# A nanobody against a DUF6504 domain

The surface this nanobody covers is a patch of beta strands and adjoining loops on a DUF6504 domain-containing protein from an Armatimonadota bacterium. Every structure and binding outcome here is a computed estimate, and none has been measured.

Target: MIDRGIQVILNSRHSPVAFEWQGRMRRVKEVQECWRLAGAWWDGAGERTFFRVLTTHGGIYELCFDHAKSAWTLSRVTD

Starting nanobody: EVQLVESGGGLVQAGGSLRLSCVASGITIENNILAWYRQPPGNERDWVATISSLQTIYADSVKGRFTVSRDNAKNTLYLQMNSLEPEDTATYYCWDLNNDIWGQGTLVTVSS

A model of the two together, with the target as the first chain:
């Protein structure tokens, strides 16, 4: 699990189309899955929306949007 | 033929400003996702900034000093660089993410 802050480019439907990771822009080829989790009451975390994306280079990444913080993080890398 | 051509590089003193241009031909860049990268001497290319129709994002190292914009009528992408530092010395490239096409680069040298 990773929780590094990232920057994400969205399309007009608010779906990820590109993101920055480790100093490089990664282009999304396909959003494979999208799901939501409620925030944890004991640590003040807000609702989070996750996107599992396949990049054009072939890596699979899980991007997380925290609705309370309005911030994106990278939660998982599978390559 | 599709091309991206960067220009505007040169020698500038620390604290100075410079504007780079990236002119596209053979494609229309209005709705494309475009990026600036830079390659310091002897190093790999590093991401600088990305612009789409909806948003612009910047690497932390340039945030507040660099601004990306575009002029759709001229089919041109710009990088305004202010408060330049010697660490900004690099060859700067534009990249069209939609077409996976790079320009040839323009050299920026920042001296003390």
């Amino acid at each position: 699990m990773i929780d590094r802050g990232i920057q994400v480019i969205l399309n007009s439907r608010h779906s990820p189309v590109a993101f920055e990771w480790q100093g490089r822009m990664r282009r999304v080829k396909e959003v494979q899955e999208c799901w939501r989790l409620a925030g944890a009451w004991w640590d003040g975390a807000g609702e989070r929306t996750f996107f599992r994306v396949l990049t054009t280079h072939g890596g699979i990444y899980e991007l997380c949007f925290d609705h309370a913080k309005s911030a994106w993080t990278l939660s998982r890398v599978t390559d | 033929e599709v091309q991206l051509v960067e220009s505007g590089g040169g020698l500038v003193q620390a604290g100075g400003s410079l504007r780079l241009s990236c002119v596209a031909s053979g494609i229309t860049i209005e709705n494309n996702i475009l990026a600036w990268y830079r390659q310091p001497p002897g190093n790999e290319r590093d991401w600088v900034a990305t612009i789409s129709s909806l948003q612009t994002i910047y690497a932390d190292s340039v945030k507040g000093r660099f601004t990306v914009s575009r002029d759709n009528a001229k089919n041109t992408l710009y990088l305004q660089m202010n408060s330049l530092e010697p660490e900004d010395t690099a060859t700067y490239y534009c990249w069209d993410l939609n077409n996976d096409i790079w320009g040839q680069g323009t050299l920026v040298t920042v001296s003390s």

Numbering runs sequentially along each chain, without an antibody scheme. All mutations are in the binder.

The target's strands present nonpolar I9, V17 and M25 alongside polar Q7, E20 and R27. In the starting model, the binder's CDR2 loop covers the stretch from Q7 to N11, its framework residues Y37 and W47 meet the region around M25, and its CDR3 loop reaches R27.

## S52F + I57Q + W95Y + N98L

Does binding survive these mutations intact?

Prediction: No, it weakens sharply.

Binder I57 rests against target Q7, I9 and M25, so glutamine puts a polar group on a largely greasy patch. F52 adds bulk near target I9, while positions 95 and 98 face M25 and R27. No reliable pose emerges, and the blame cannot be divided.

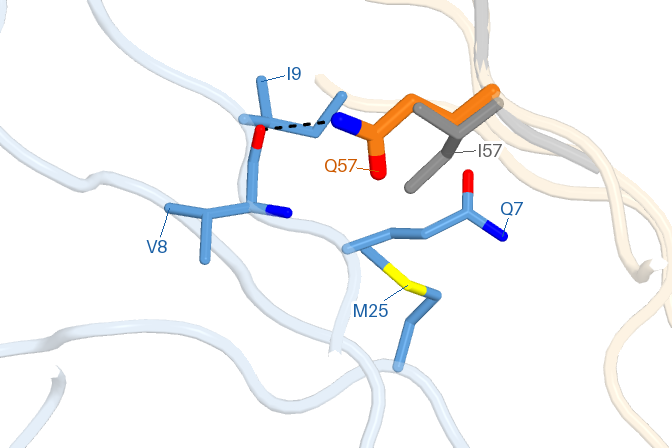
I57Q beside target Q7, I9 and M25, with the old side chain gray, the new one orange and target residues blue. Throughout, dashed lines are the polar contacts of just the one model drawn; the text goes by what most predictions agree on, which may be fewer bonds.

## I33L + L54G + Y58L + N98Y

Is this variant worse at binding than the best design so far, still the starting nanobody?

Prediction: Yes, worse.

Binder L33 only grazes target I9 and V17, where isoleucine sits snugly, and G54 gives up the contact with target N11. L58 keeps its backbone hydrogen bond to target Q7. Y98 lies against target R27, but binder positions 97 and 98 lose their backbone bonds to it. These losses plausibly outweigh the new packing.

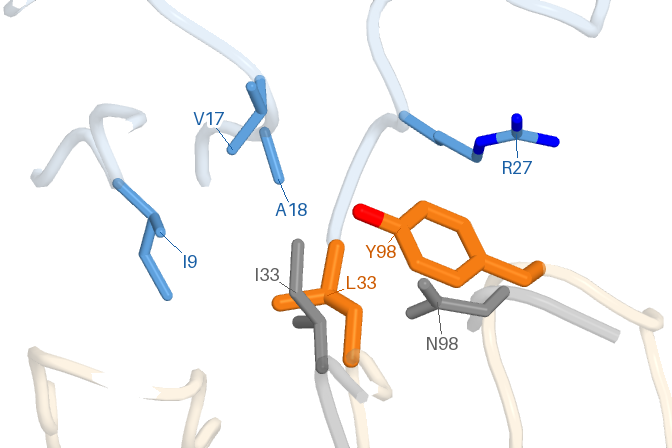
I33L and N98Y with target I9, V17, A18 and R27.

## L54W + I57T + Y58W + N98L

What are these mutations likely to do to binding?

Prediction: Likely diminish it greatly.

Tryptophan needs far more room than binder L54 takes beside target N11, and T57 offers less nonpolar surface to target I9 and M25. Either could matter, as could the changes facing Q7 and R27, but the model finds no dependable placement to inspect.

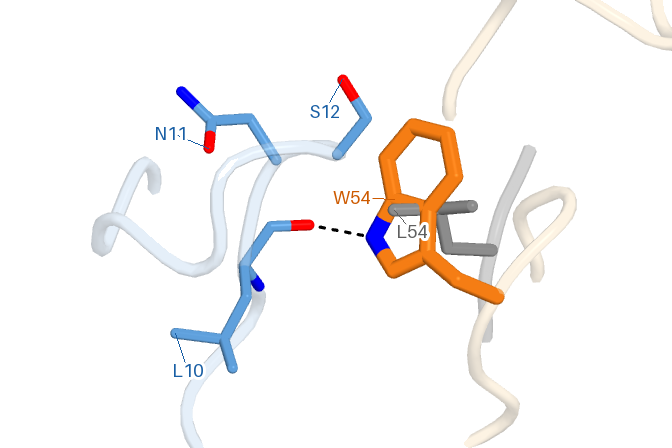
L54W near target L10, N11 and S12.

## L54V + I57V + Y58W + L97F

How should this variant rank against the best design so far?

Prediction: Far below it.

The valines shorten binder side chains that touch target N11 and the I9–M25 patch. W58 and F97 enlarge residues whose backbones bond to target Q7 and R27. The pose becomes uncertain, leaving the cause open.

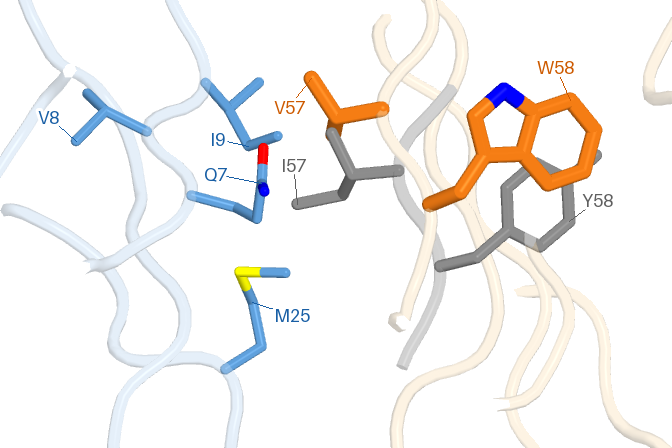
I57V and Y58W with target Q7, V8, I9 and M25.

## T50S + S52V + L54I + L97F

I need a binder at least as good as the best design so far. Does this variant clear that bar?

Prediction: No, it falls far short.

Serine removes a methyl group from binder T50, which lies against target I9 and M25. V52 and I54 add branching close to the CDR2 backbone, and F97 recurs. With no trustworthy pose, reduced packing is only one possible explanation.

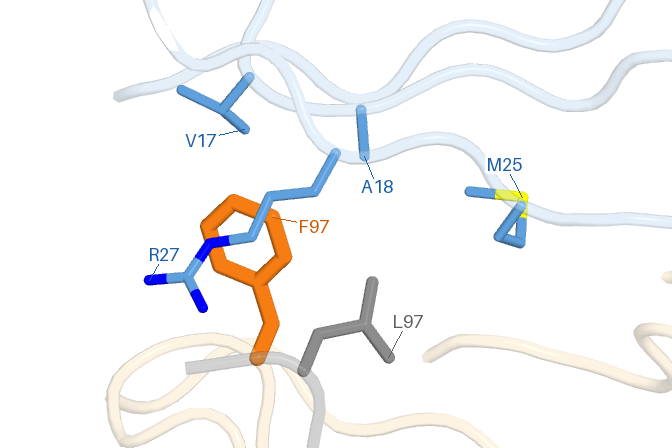
L97F beside target V17, A18, M25 and R27.

## T50V + S52T + Q55L + L97I

Does binding come through these mutations intact?

Prediction: No, it weakens greatly.

Binder Q55 hydrogen-bonds to the backbone of target V8 and L10, which leucine's side chain cannot do. The other mutations change size little, though V50 loses a hydroxyl and T52 and I97 branch near the backbone. No convincing complex forms to separate their effects.

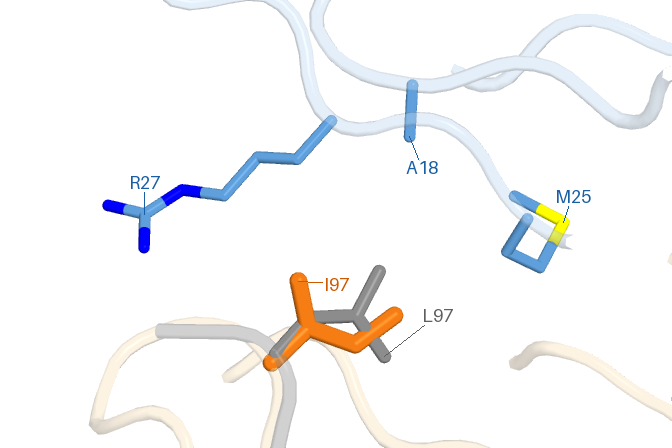
L97I near target A18, M25 and R27, laid onto the earlier design's pose.

## L54G + L97F

Is this variant a worse binder than the best design so far?

Prediction: Yes, much worse.

Glycine strips away the side chain touching target N11, and phenylalanine adds a rigid ring near target R27. The model cannot place this variant reliably. Since an earlier variant with G54 keeps its pose, suspicion leans toward F97, although it is never tested alone.

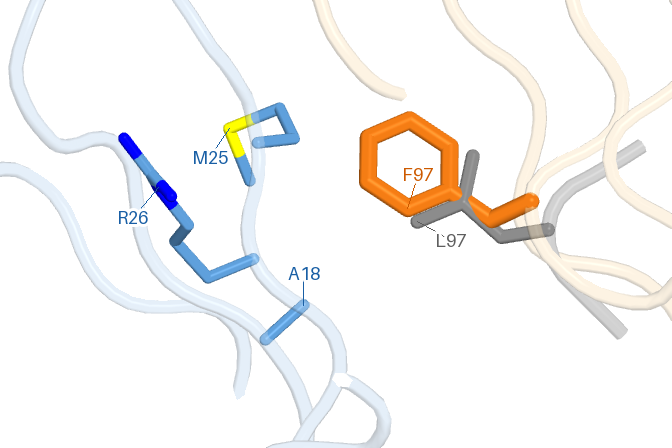
L97F with target A18, M25 and R26.

## T50S + Y58D + W95Y + L97G

What is the likely effect on binding?

Prediction: A large loss.

S50 and Y95 shrink binder side chains near target M25, and D58 brings a charge beside target Q7. G97 may loosen the backbone that bonds to target R27. No clear pose remains to test these ideas.

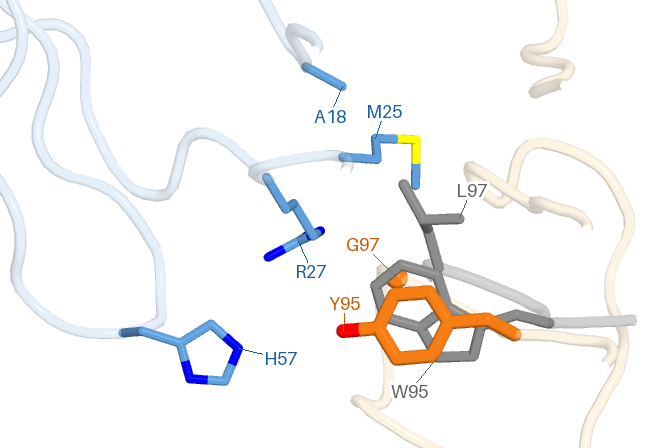
L97G and W95Y with target A18, M25, R27 and H57.

## S52P + L54Y + Q55N + N98H

Where does this variant rank against the best design so far?

Prediction: Well beneath it, by a large margin.

Proline constrains the CDR2 backbone, Y54 adds bulk by target N11, and N55 may be too short to reach target V8 and L10 as glutamine does. H98 alters the residue bonded to target R27. Without a credible pose, these remain guesses.

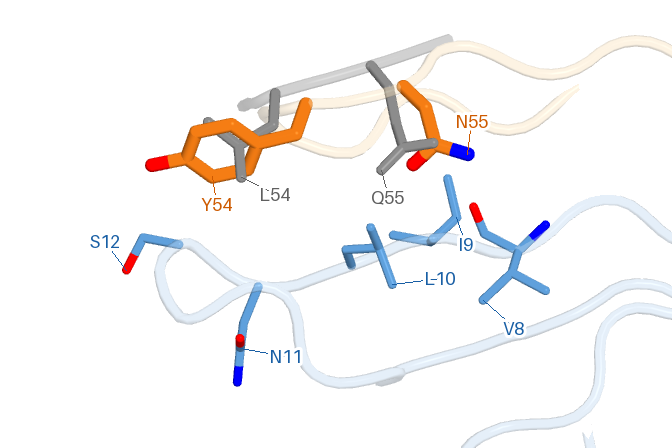
Q55N and L54Y along target V8 to S12, laid onto the earlier design's pose.

## T50K + S52L + I57F + Y58F

Does this variant at least match the best design so far?

Prediction: No, it falls far short.

K50 brings a long, charged side chain to nonpolar target I9 and M25, while L52 and F57 add bulk nearby. F58 merely drops a hydroxyl. Crowding and buried charge are plausible costs, though the model settles on no reliable arrangement.

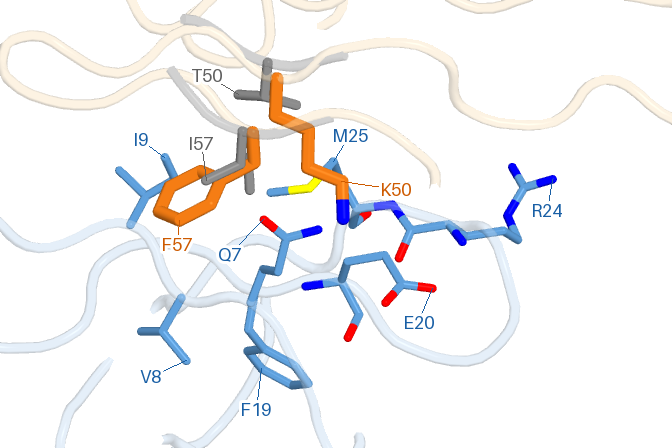
T50K and I57F near target Q7, I9, E20 and M25, laid onto the earlier design's pose.

## I29V + S53N + Q55M + Y58T

Does binding survive these mutations intact?

Prediction: Yes, and it improves.

Binder M55 trades glutamine's hydrogen bonds for packing against target I9 and L10, a nonpolar pair that suits a flexible, greasy side chain. T58 retains the backbone bond to target Q7, and positions 29 and 53 make no steady contact before or after.

Elsewhere, binder W95 and L97 settle against target M25, while I33 eases off target V17 and L97 loses its bond to R27. Better nonpolar packing may explain the gain, but no mutation is isolated. All four carry forward into the new best design so far.

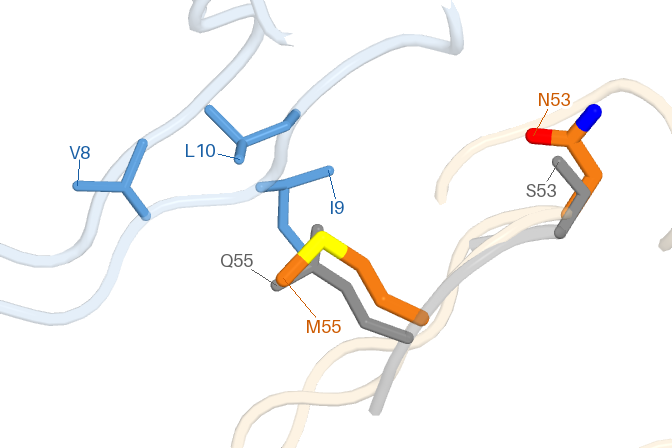
Q55M and S53N with target V8, I9 and L10.

## L54Y + M55Y

Is this variant worse at binding than the best design so far?

Prediction: Yes, far worse.

Binder L54 now touches target N11 and S12, and M55 covers I9 and L10. Adjacent tyrosines may be too bulky for this stretch, but the pose is too uncertain to show a clash.

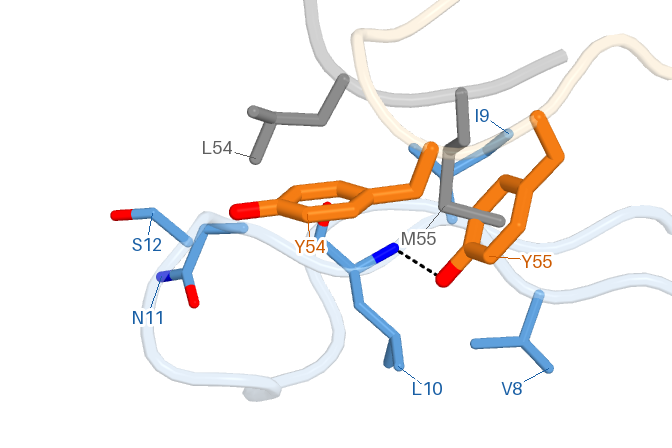
M55Y and L54Y along target V8 to S12.

## M55Q + I57V + T58Y + N98F

What are these mutations likely to do to binding?

Prediction: Likely diminish it.

Binder Q55 regains its hydrogen bonds to target V8 and L10, and binder E44 forms a salt bridge with target R24. However, V57 and T50 both lose target M25, and Y58 and F98 lose the backbone bonds to Q7 and R27. Binder L54 also shifts from target N11 to L10. The new contacts apparently fail to compensate.

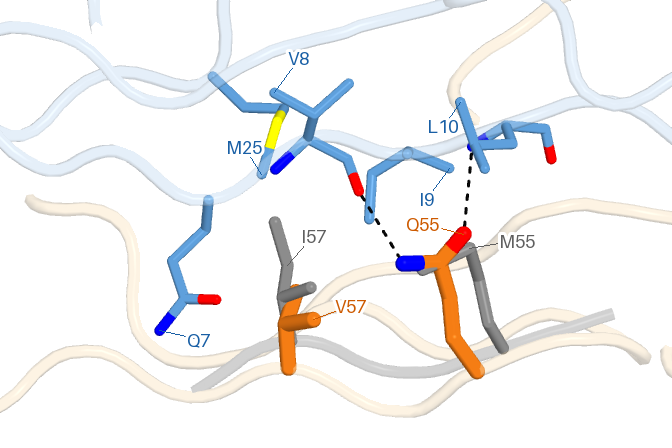
M55Q and I57V with target Q7, I9, L10 and M25.

## T50S + L54I + T58N + N98D

How should this variant rank against the best design so far?

Prediction: Far below it.

Binder D98 adds a salt bridge and packing with target R27, and N58 keeps the backbone bond to Q7. Yet S50 loses target I9 and I54 loses S12. Thinner packing may contribute, but the contacts do not explain so large a drop.

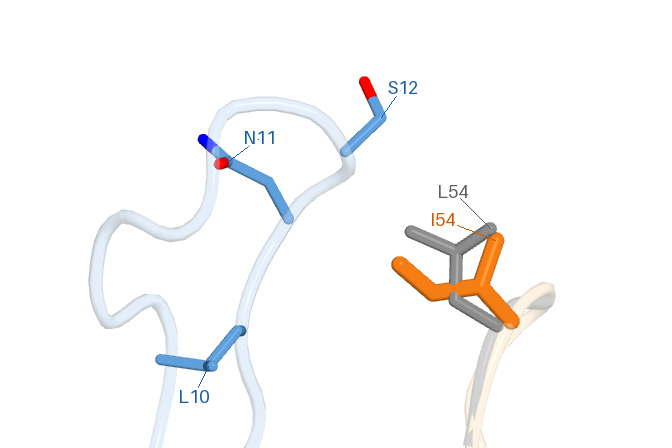
L54I beside target L10, N11 and S12.

## I33R + T50D + S52N + L97F

I need a binder no weaker than the best design so far. Does this variant qualify?

Prediction: No, it misses by a wide margin.

R33 and D50 place charges near nonpolar target I9, V17 and M25, where shedding water would be costly. N52 enlarges a neighbouring residue, and F97 replaces a leucine resting on target M25 and R27. Again, no reliable pose identifies the cause.

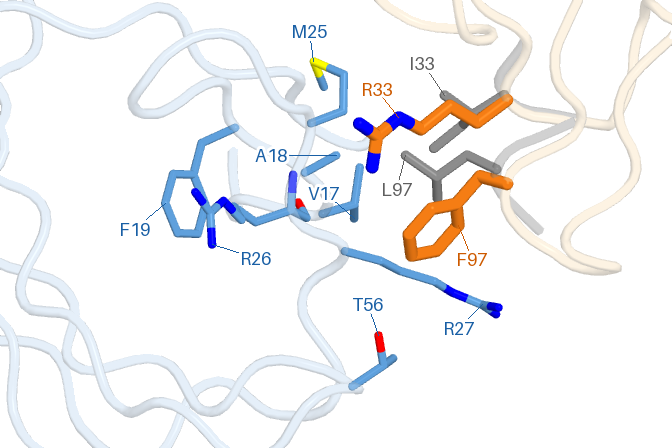
L97F and I33R near target V17, A18, M25 and R27, laid onto the earlier design's pose.

## N32H + N98Y

Does binding survive these mutations intact?

Prediction: Yes, and it improves.

Binder Y98 keeps the backbone bond to target R27 and adds packing, as suits an aromatic ring beside arginine. Binder Y37 gains contact with target R24, while L97 leaves M25. Position 32 has no steady contact either way, though an indirect effect is possible.

Y98 also appears in an earlier, weaker variant that lacks the backbone bond, so any benefit probably depends on its surroundings. Both mutations carry forward.

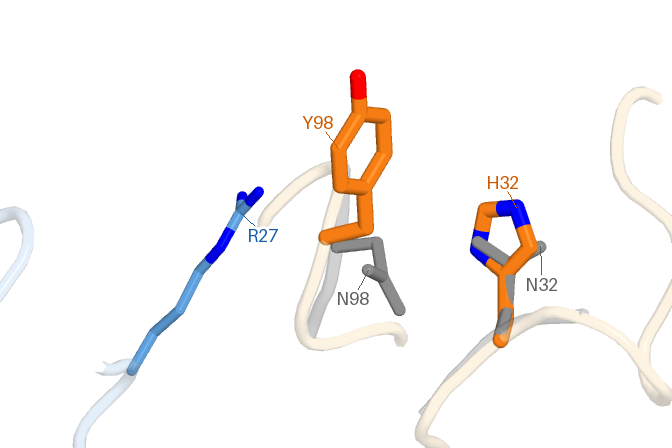
N98Y and N32H with target R27.

## The resulting design

The best design overall carries I29V + N32H + S53N + Q55M + Y58T + N98Y. It is predicted to bind far better than the start, with moderate confidence in the modelled interface.

Final nanobody: EVQLVESGGGLVQAGGSLRLSCVASGITVENHILAWYRQPPGNERDWVATISNLMTITADSVKGRFTVSRDNAKNTLYLQMNSLEPEDTATYYCWDLYNDIWGQGTLVTVSS

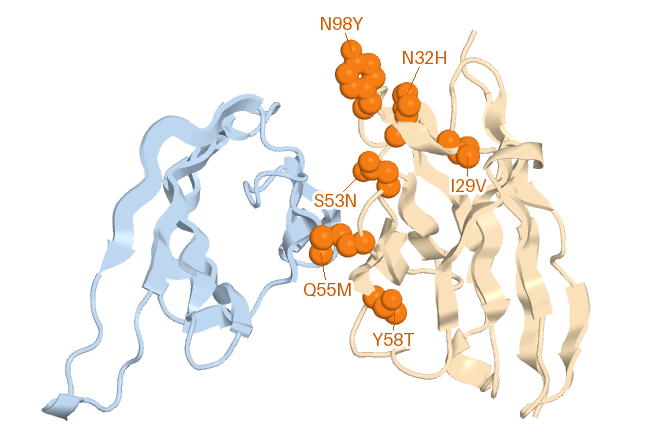
The whole final complex, with the target pale blue, the binder pale orange and side chains that differ from the start as orange spheres.

## What this target wants

The predictions favor close, uncharged packing over target I9 and M25. Binder T50 and I57 touch both, W47 and W95 add aromatic cover on M25, and flexible M55 spans I9 and L10. Leucine at 54 suits the target's N11–S12 loop.

Around this patch, they favor preserving hydrogen bonds involving the backbone: binder Y37 to target M25, W47 to G23, T58 to Q7 and Y98 to R27. Leucine at 97 and tyrosine at 98 also pack against R27.

They disfavor variants with charges at binder 33 or 50, aromatics at 54 or 55, smaller side chains at 50 or 57, or replacements of S52 or L97. An added salt bridge does not by itself ensure a predicted gain. Because every variant combines mutations, these preferences are inferences about individual positions.